Designing a minibinder against 7-alpha-hydroxysteroid dehydrogenase

A phenylalanine on a helix is the one aromatic residue at the heart of this site on Escherichia coli 7-alpha-hydroxysteroid dehydrogenase. A 65-residue minibinder lies across that helix and pairs with a neighbouring target strand. All structures and binding outcomes here are computed, and none comes from an assay.

Target sequence: MFNSDNLRLDGKCAIITGAGAGIGKEIAITFATAGASVVVSDINADAANHVVDEIQQLGGQAFACRCDITSEQELSALADFAVSKLGKVDILVNNAGGGGPKPFDMPMARFSPCL

Starting binder: EKLLLEVRLFDEDGPEPTEVHYVDAYLAPGVPSAVPENPPAWMYRPVNLEGRRRRLHLRFIPDHN

In silico complex, binder last:
Amino acid sequence: MFNSDNLRLDGKCAIITGAGAGIGKEIAITFATAGASVVVSDINADAANHVVDEIQQLGGQAFACRCDITSEQELSALADFAVSKLGKVDILVNNAGGGGPKPFDMPMARFSPCL
Amino acid sequence: EKLLLEVRLFDEDGPEPTEVHYVDAYLAPGVPSAVPENPPAWMYRPVNLEGRRRRLHLRFIPDHN
Repeated sequence: MFNSDNLRLDGKCAIITGAGAGIGKEIAITFATAGASVVVSDINADAANHVVDEIQQLGGQAFACRCDITSEQELSALADFAVSKLGKVDILVNNAGGGGPKPFDMPMARFSPCL
Repeated sequence: EKLLLEVRLFDEDGPEPTEVHYVDAYLAPGVPSAVPENPPAWMYRPVNLEGRRRRLHLRFIPDHN
């Protein structure tokens, strides 16, 4: 765990979308080492699982949830999963996607009851 | 509250970031989001991205646009 001089997220619960690789993976690991419990969400379930394994090896708490962020049903399921596993959602990092069509503000509307 | 998560990436030996990404973040009340202009730089995590050893720093910043 990082020392008290660092950014701390102790007791906070976060969802990171697109967290199976690249920048999203590194955000998830950094949040977990800062004390957060994290849901690692990605469309690639195996990638999300590998990130969770890595976080757990570092002593952090994480859960994987496959989610296609273009699906309202899967976004709703992701929010439910996060509340079920973490008890609350304090942080949403909306990292998934790139330049394709997606409902930019729709994920926030789906997560508003959790936040 | 809508903020940006600033992600700065450095080459392993570089003093300046080579990439800066801004990612939308949404925070519930009570999450520590205030960041001094010169925050402590403890979060320079060594990472391996695109087969290269790099350093990564994160902070939340205001989204004024």

Each round mutates the best design so far and is compared with it.

Round 1. Which direction does predicted binding move with isoleucine in place of Val23? Nowhere; it stays about flat. In the binder's second strand, valine rests against the target's Val93 and Asn95, while isoleucine keeps only Asn95. Binder Asp24 also comes near the like-charged target Asp105. The extra carbon appears to add nothing, and valine stays.

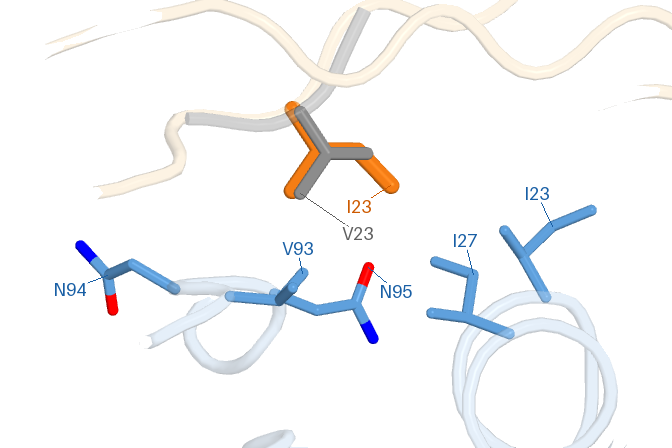
Isoleucine (orange) in place of Val23 (gray), with target residues including Val93 and Asn95 in blue. Throughout, dashed lines are the polar contacts of just the one model drawn; a bond that most other predictions lack is treated as absent in the text.

Round 2. Might asparagine in place of Ala28 be expected to weaken binding? No; binding should be similar. Either loop residue makes a backbone hydrogen bond with target Asp90 and lies against Asp90 and Leu115. The amide seems to fit without benefit, so alanine remains.

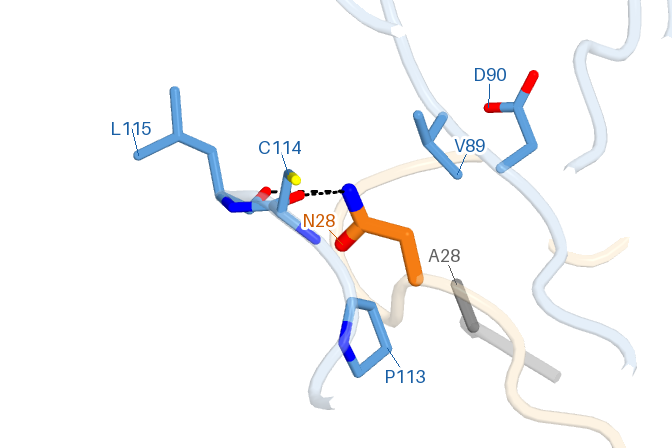
Asparagine in place of Ala28, with target Asp90 and Leu115.

Round 3. Should glutamine in place of Arg45 give poorer binding than the best design so far? No, the prediction is about the same. This third-strand arginine forms a salt bridge with target Glu26, hydrogen-bonds to Thr30 and touches Ile29. Glutamine makes no lasting contact. Arginine stays, though its polar bonds may do little more than repay the cost of shedding water.

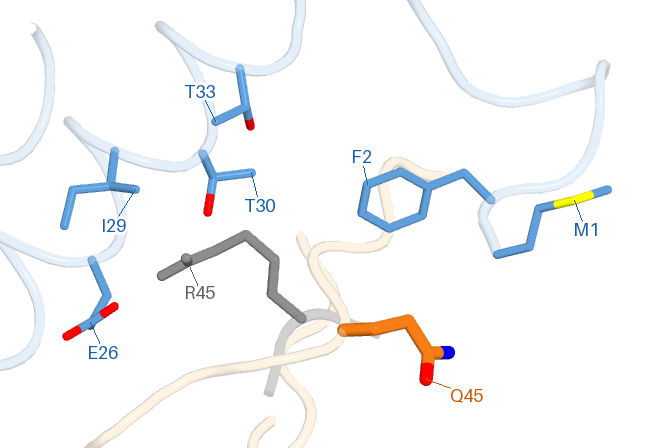
Glutamine in place of Arg45, with target Glu26, Ile29 and Thr30.

Round 4. Judge tryptophan in place of Tyr26: does predicted binding drop? No, it holds steady. In the second strand, both residues bond to the backbone of target Leu92 and lay their rings against Leu92 and Met108. A few contacts shift elsewhere, but the larger ring finds no new partner, and tyrosine is kept.

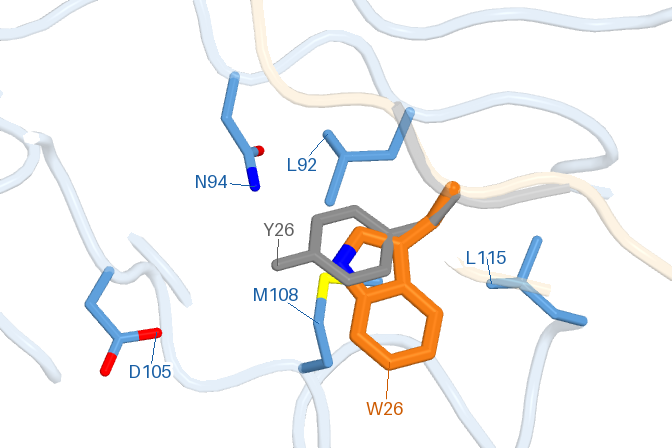
Tryptophan in place of Tyr26, with target Leu92 and Met108.

Round 5. Which way does predicted binding move with histidine in place of Phe60? Downward. From the fourth strand, phenylalanine meets target Phe31, a contact that histidine fails to hold. The smaller, more polar ring probably suits this hydrophobic patch less well, and phenylalanine stays.

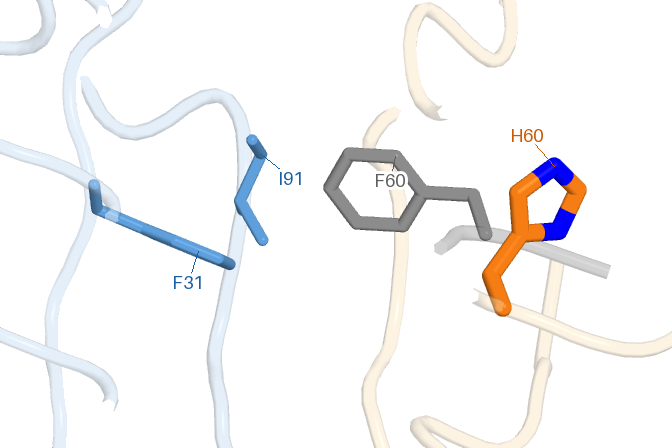
Histidine in place of Phe60, with target Phe31 and Ile91.

Round 6. Might aspartate in place of Pro40 be expected to weaken binding? No; this variant should bind better. The loop proline has no stable target contact, and aspartate only brushes target Asn3. Nearby, however, binder Pro36 now meets target Leu7, and binder Met43 reaches target Leu9 and Phe31, although binder Val47 leaves Glu26. Removing proline's backbone restraint may let the loop settle closer. Asp40 is carried forward.

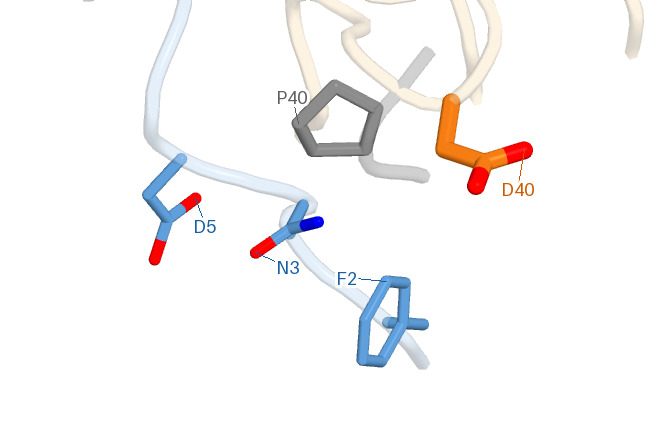
Aspartate in place of Pro40, with target Phe2, Asn3 and Asp5.

Round 7. Should a variant with isoleucine in place of Val23 and lysine in place of Arg52 bind worse than the best design so far? No, it is predicted to bind about as well. Isoleucine again keeps target Asn95 and loses Val93, while neither basic residue at fourth-strand position 52 engages the target. Neither mutation is kept.

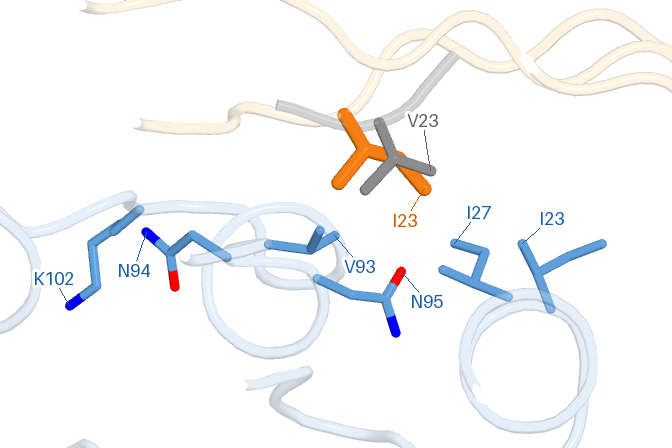
Isoleucine in place of Val23, with target Ile23, Val93 and Asn95.

Round 8. Judge glutamate in place of Asp40 together with alanine in place of Leu58: does predicted binding drop? No, it holds level. Glutamate gains a backbone hydrogen bond with target Asn3. In the fourth strand, leucine covers target Ile27, Thr30 and Phe31, whereas alanine merely grazes Leu7. A gain may offset a loss, or both may matter little; the pair cannot tell us which. Both are set aside.

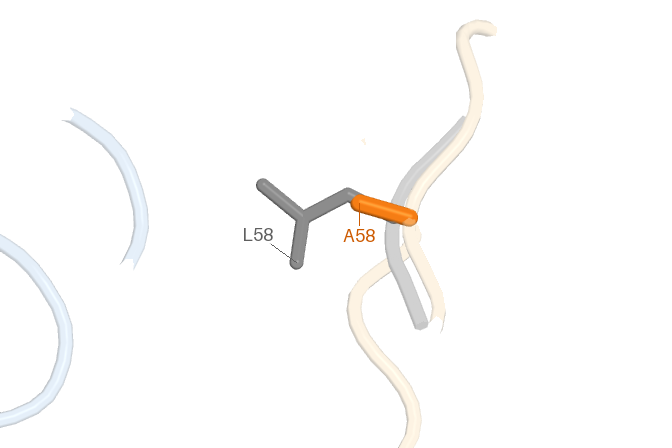
Alanine in place of Leu58, with the old binder laid onto the new pose and no target residue near enough to draw.

Round 9. Where does predicted binding move with phenylalanine in place of Leu27 and methionine in place of Pro36? Essentially nowhere. Either residue at second-strand position 27 touches target Ile91. In the loop, methionine gives up proline's contact with target Leu7, while binder Phe60 trades Ile91 for Leu7. The exchanges may balance, and neither mutation is retained.

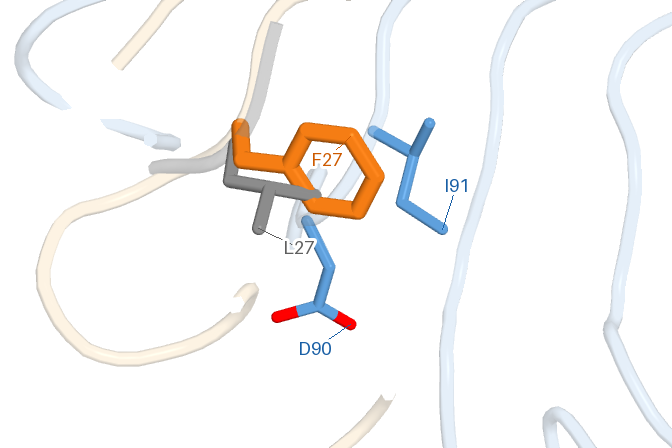
Phenylalanine in place of Leu27, with target Asp90 and Ile91.

Round 10. Might aspartate in place of Asn38 be expected to give poorer binding? No; binding should be much the same. The loop asparagine only skims target Asn3, and aspartate has no steady partner, so there seems little to lose. Asparagine remains.

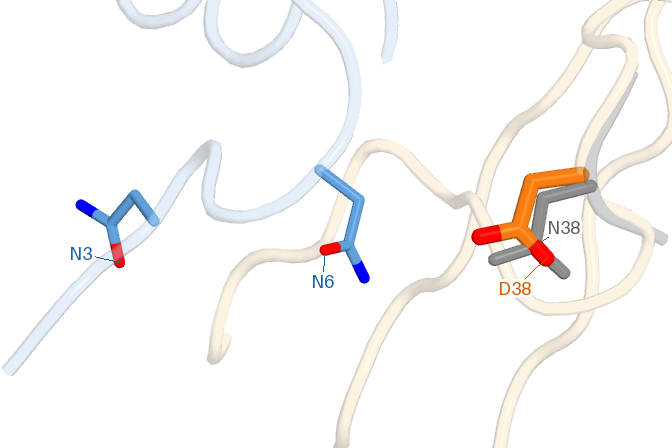
Aspartate in place of Asn38, with target Asn3 and Asn6.

Round 11. Should a variant with tyrosine in place of Leu5 and proline in place of Arg45 bind worse than the best design so far? Yes, it is predicted to bind far worse. The binder shifts on the target. First-strand leucine sits among target Ile27, Phe31 and Val93, and tyrosine loses Ile27. Proline abandons arginine's contacts with target Glu26, Ile29 and Thr30, touching Phe2 instead. Since glutamine is tolerated at 45, the lost salt bridge alone is an unlikely cause. Proline, lacking a backbone NH, may disrupt the strand, or tyrosine may crowd the hydrophobic patch. Neither is tested alone, and both are dropped.

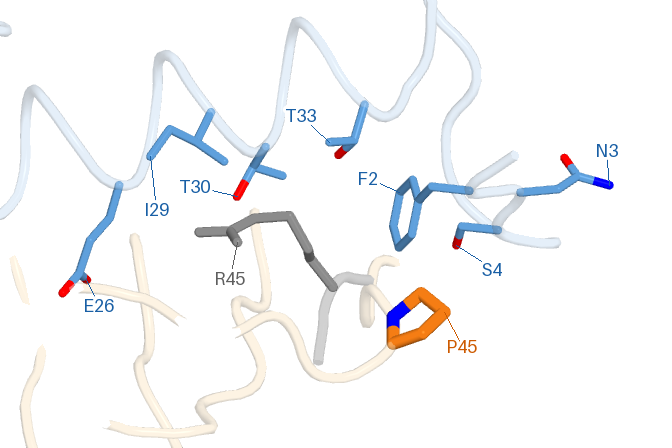
Proline in place of Arg45, with target Phe2, Glu26, Ile29 and Thr30.

Round 12. Judge leucine in place of Ala28: does predicted binding drop? Yes, it drops. The backbone bond to target Asp90 survives, but the side chain exchanges Asp90 and Leu115 for Val89 and Phe111. Asparagine keeps the original contacts, so leucine's bulkier, nonpolar fork may be what fits badly. Alanine stays.

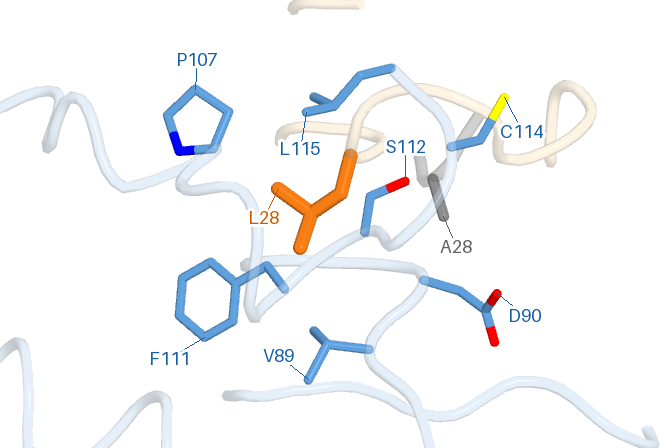
Leucine in place of Ala28, with target Val89, Asp90, Phe111 and Leu115.

Round 13. Which direction does predicted binding move with asparagine in place of Asp24? It stays flat. Both second-strand residues pair with target Asn94 through the backbone, which probably explains why the charge matters little. Aspartate is kept.

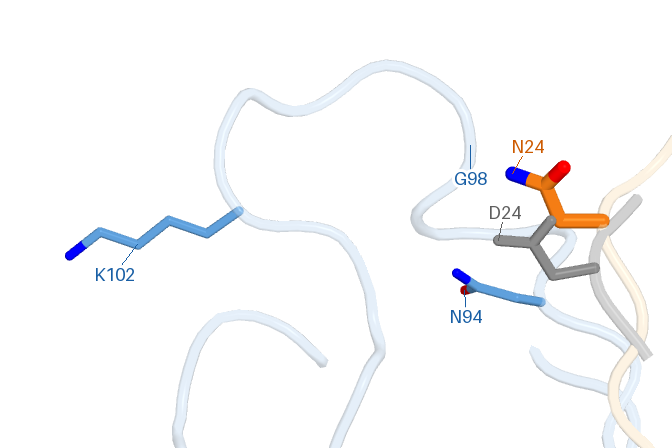
Asparagine in place of Asp24, with target Asn94 and Lys102.

Round 14. Might arginine in place of Tyr44 be expected to weaken binding? No; binding should improve. The third-strand tyrosine makes only glancing contact with target Met1 and Ser4, whereas arginine lies against Asp5. A positive side chain plausibly suits that acidic neighbour, though no salt bridge appears. Arg44 is carried forward.

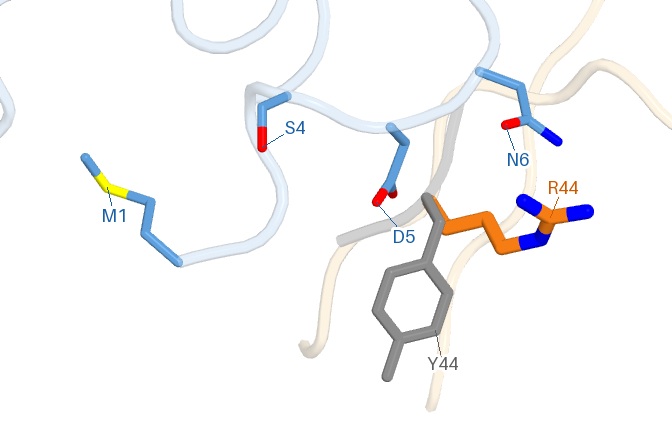
Arginine in place of Tyr44, with target Met1, Ser4, Asp5 and Asn6.

Round 15. Should a variant with methionine in place of Glu1 and proline in place of Ala34 bind worse than the best design so far? No, it is predicted to bind better. Position 1, in the first strand, holds no target contact before or after. The loop alanine has none either, and proline just reaches target Leu9, while binder Leu27 loosens from target Ile91. These contacts do not explain the gain. Proline may stiffen the loop, but neither mutation can be credited alone. Both are carried forward.

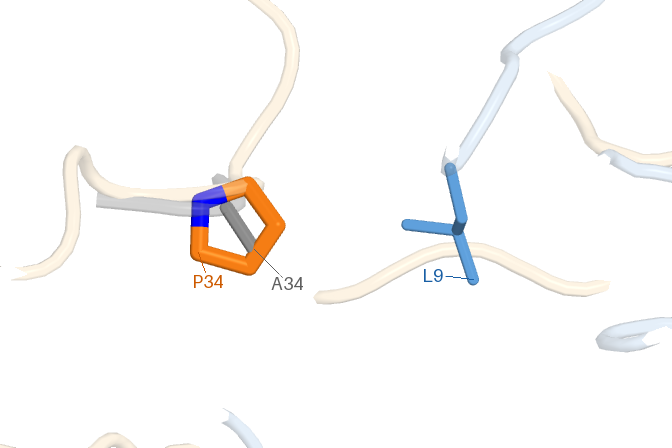
Proline in place of Ala34, with target Leu9.

Round 16. Judge phenylalanine in place of Leu27 on its own: does predicted binding drop? Yes, it falls. Leucine now only grazes target Asp90 and Ile91, and phenylalanine rests more fully on Ile91, so the contacts do not account for the loss. The pair containing this mutation in round 9 is neutral, suggesting that its effect depends on the surrounding sequence. Leucine stays.

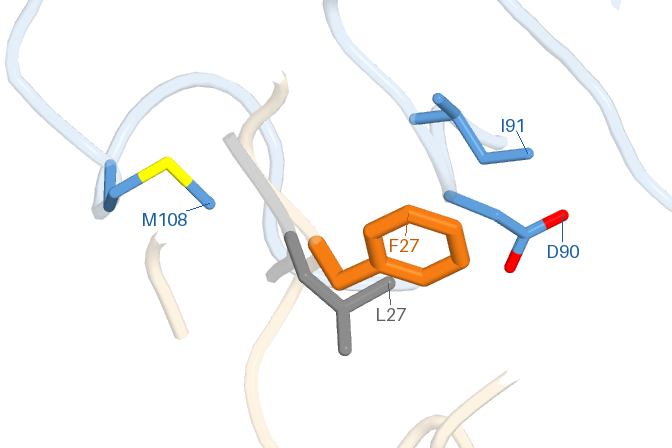
Phenylalanine in place of Leu27, with target Asp90, Ile91 and Met108.

The best design overall comes from round 15. It carries Met1, Pro34, Asp40 and Arg44, and is predicted to bind far better than the start, with a confidently modelled interface.

Final binder: MKLLLEVRLFDEDGPEPTEVHYVDAYLAPGVPSPVPENPDAWMRRPVNLEGRRRRLHLRFIPDHN

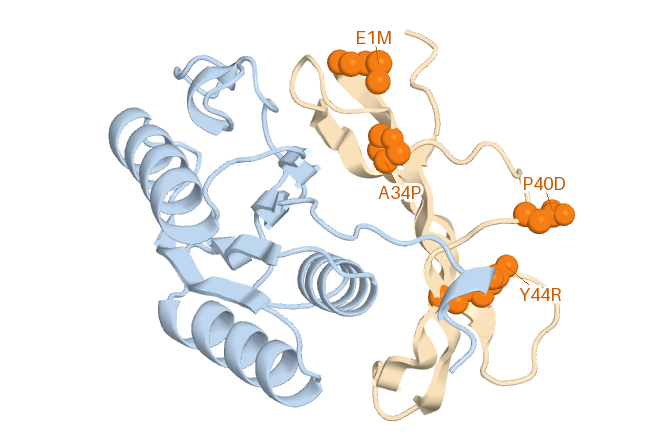
The final complex, with the target pale blue, the binder pale orange and side chains that differ from the start as orange spheres.

What does this target want from a binder? The predictions favor backbone pairing of binder residues 24, 26 and 28 with target Asn94, Leu92 and Asp90, with tyrosine or tryptophan at 26 and a compact residue at 28. They favor hydrophobic cover for target Phe31, supplied by binder Leu5, Met43, Leu58 and Phe60, with the clearest evidence for Phe60. Near the target's N-terminus, they prefer aspartate to proline at 40 and arginine to tyrosine at 44. Met1 and Pro34 are favored as a pair, while the salt bridge from Arg45 appears dispensable. They disfavor histidine at 60, leucine at 28, phenylalanine at 27 in the final sequence and, most strongly, tyrosine at 5 combined with proline at 45.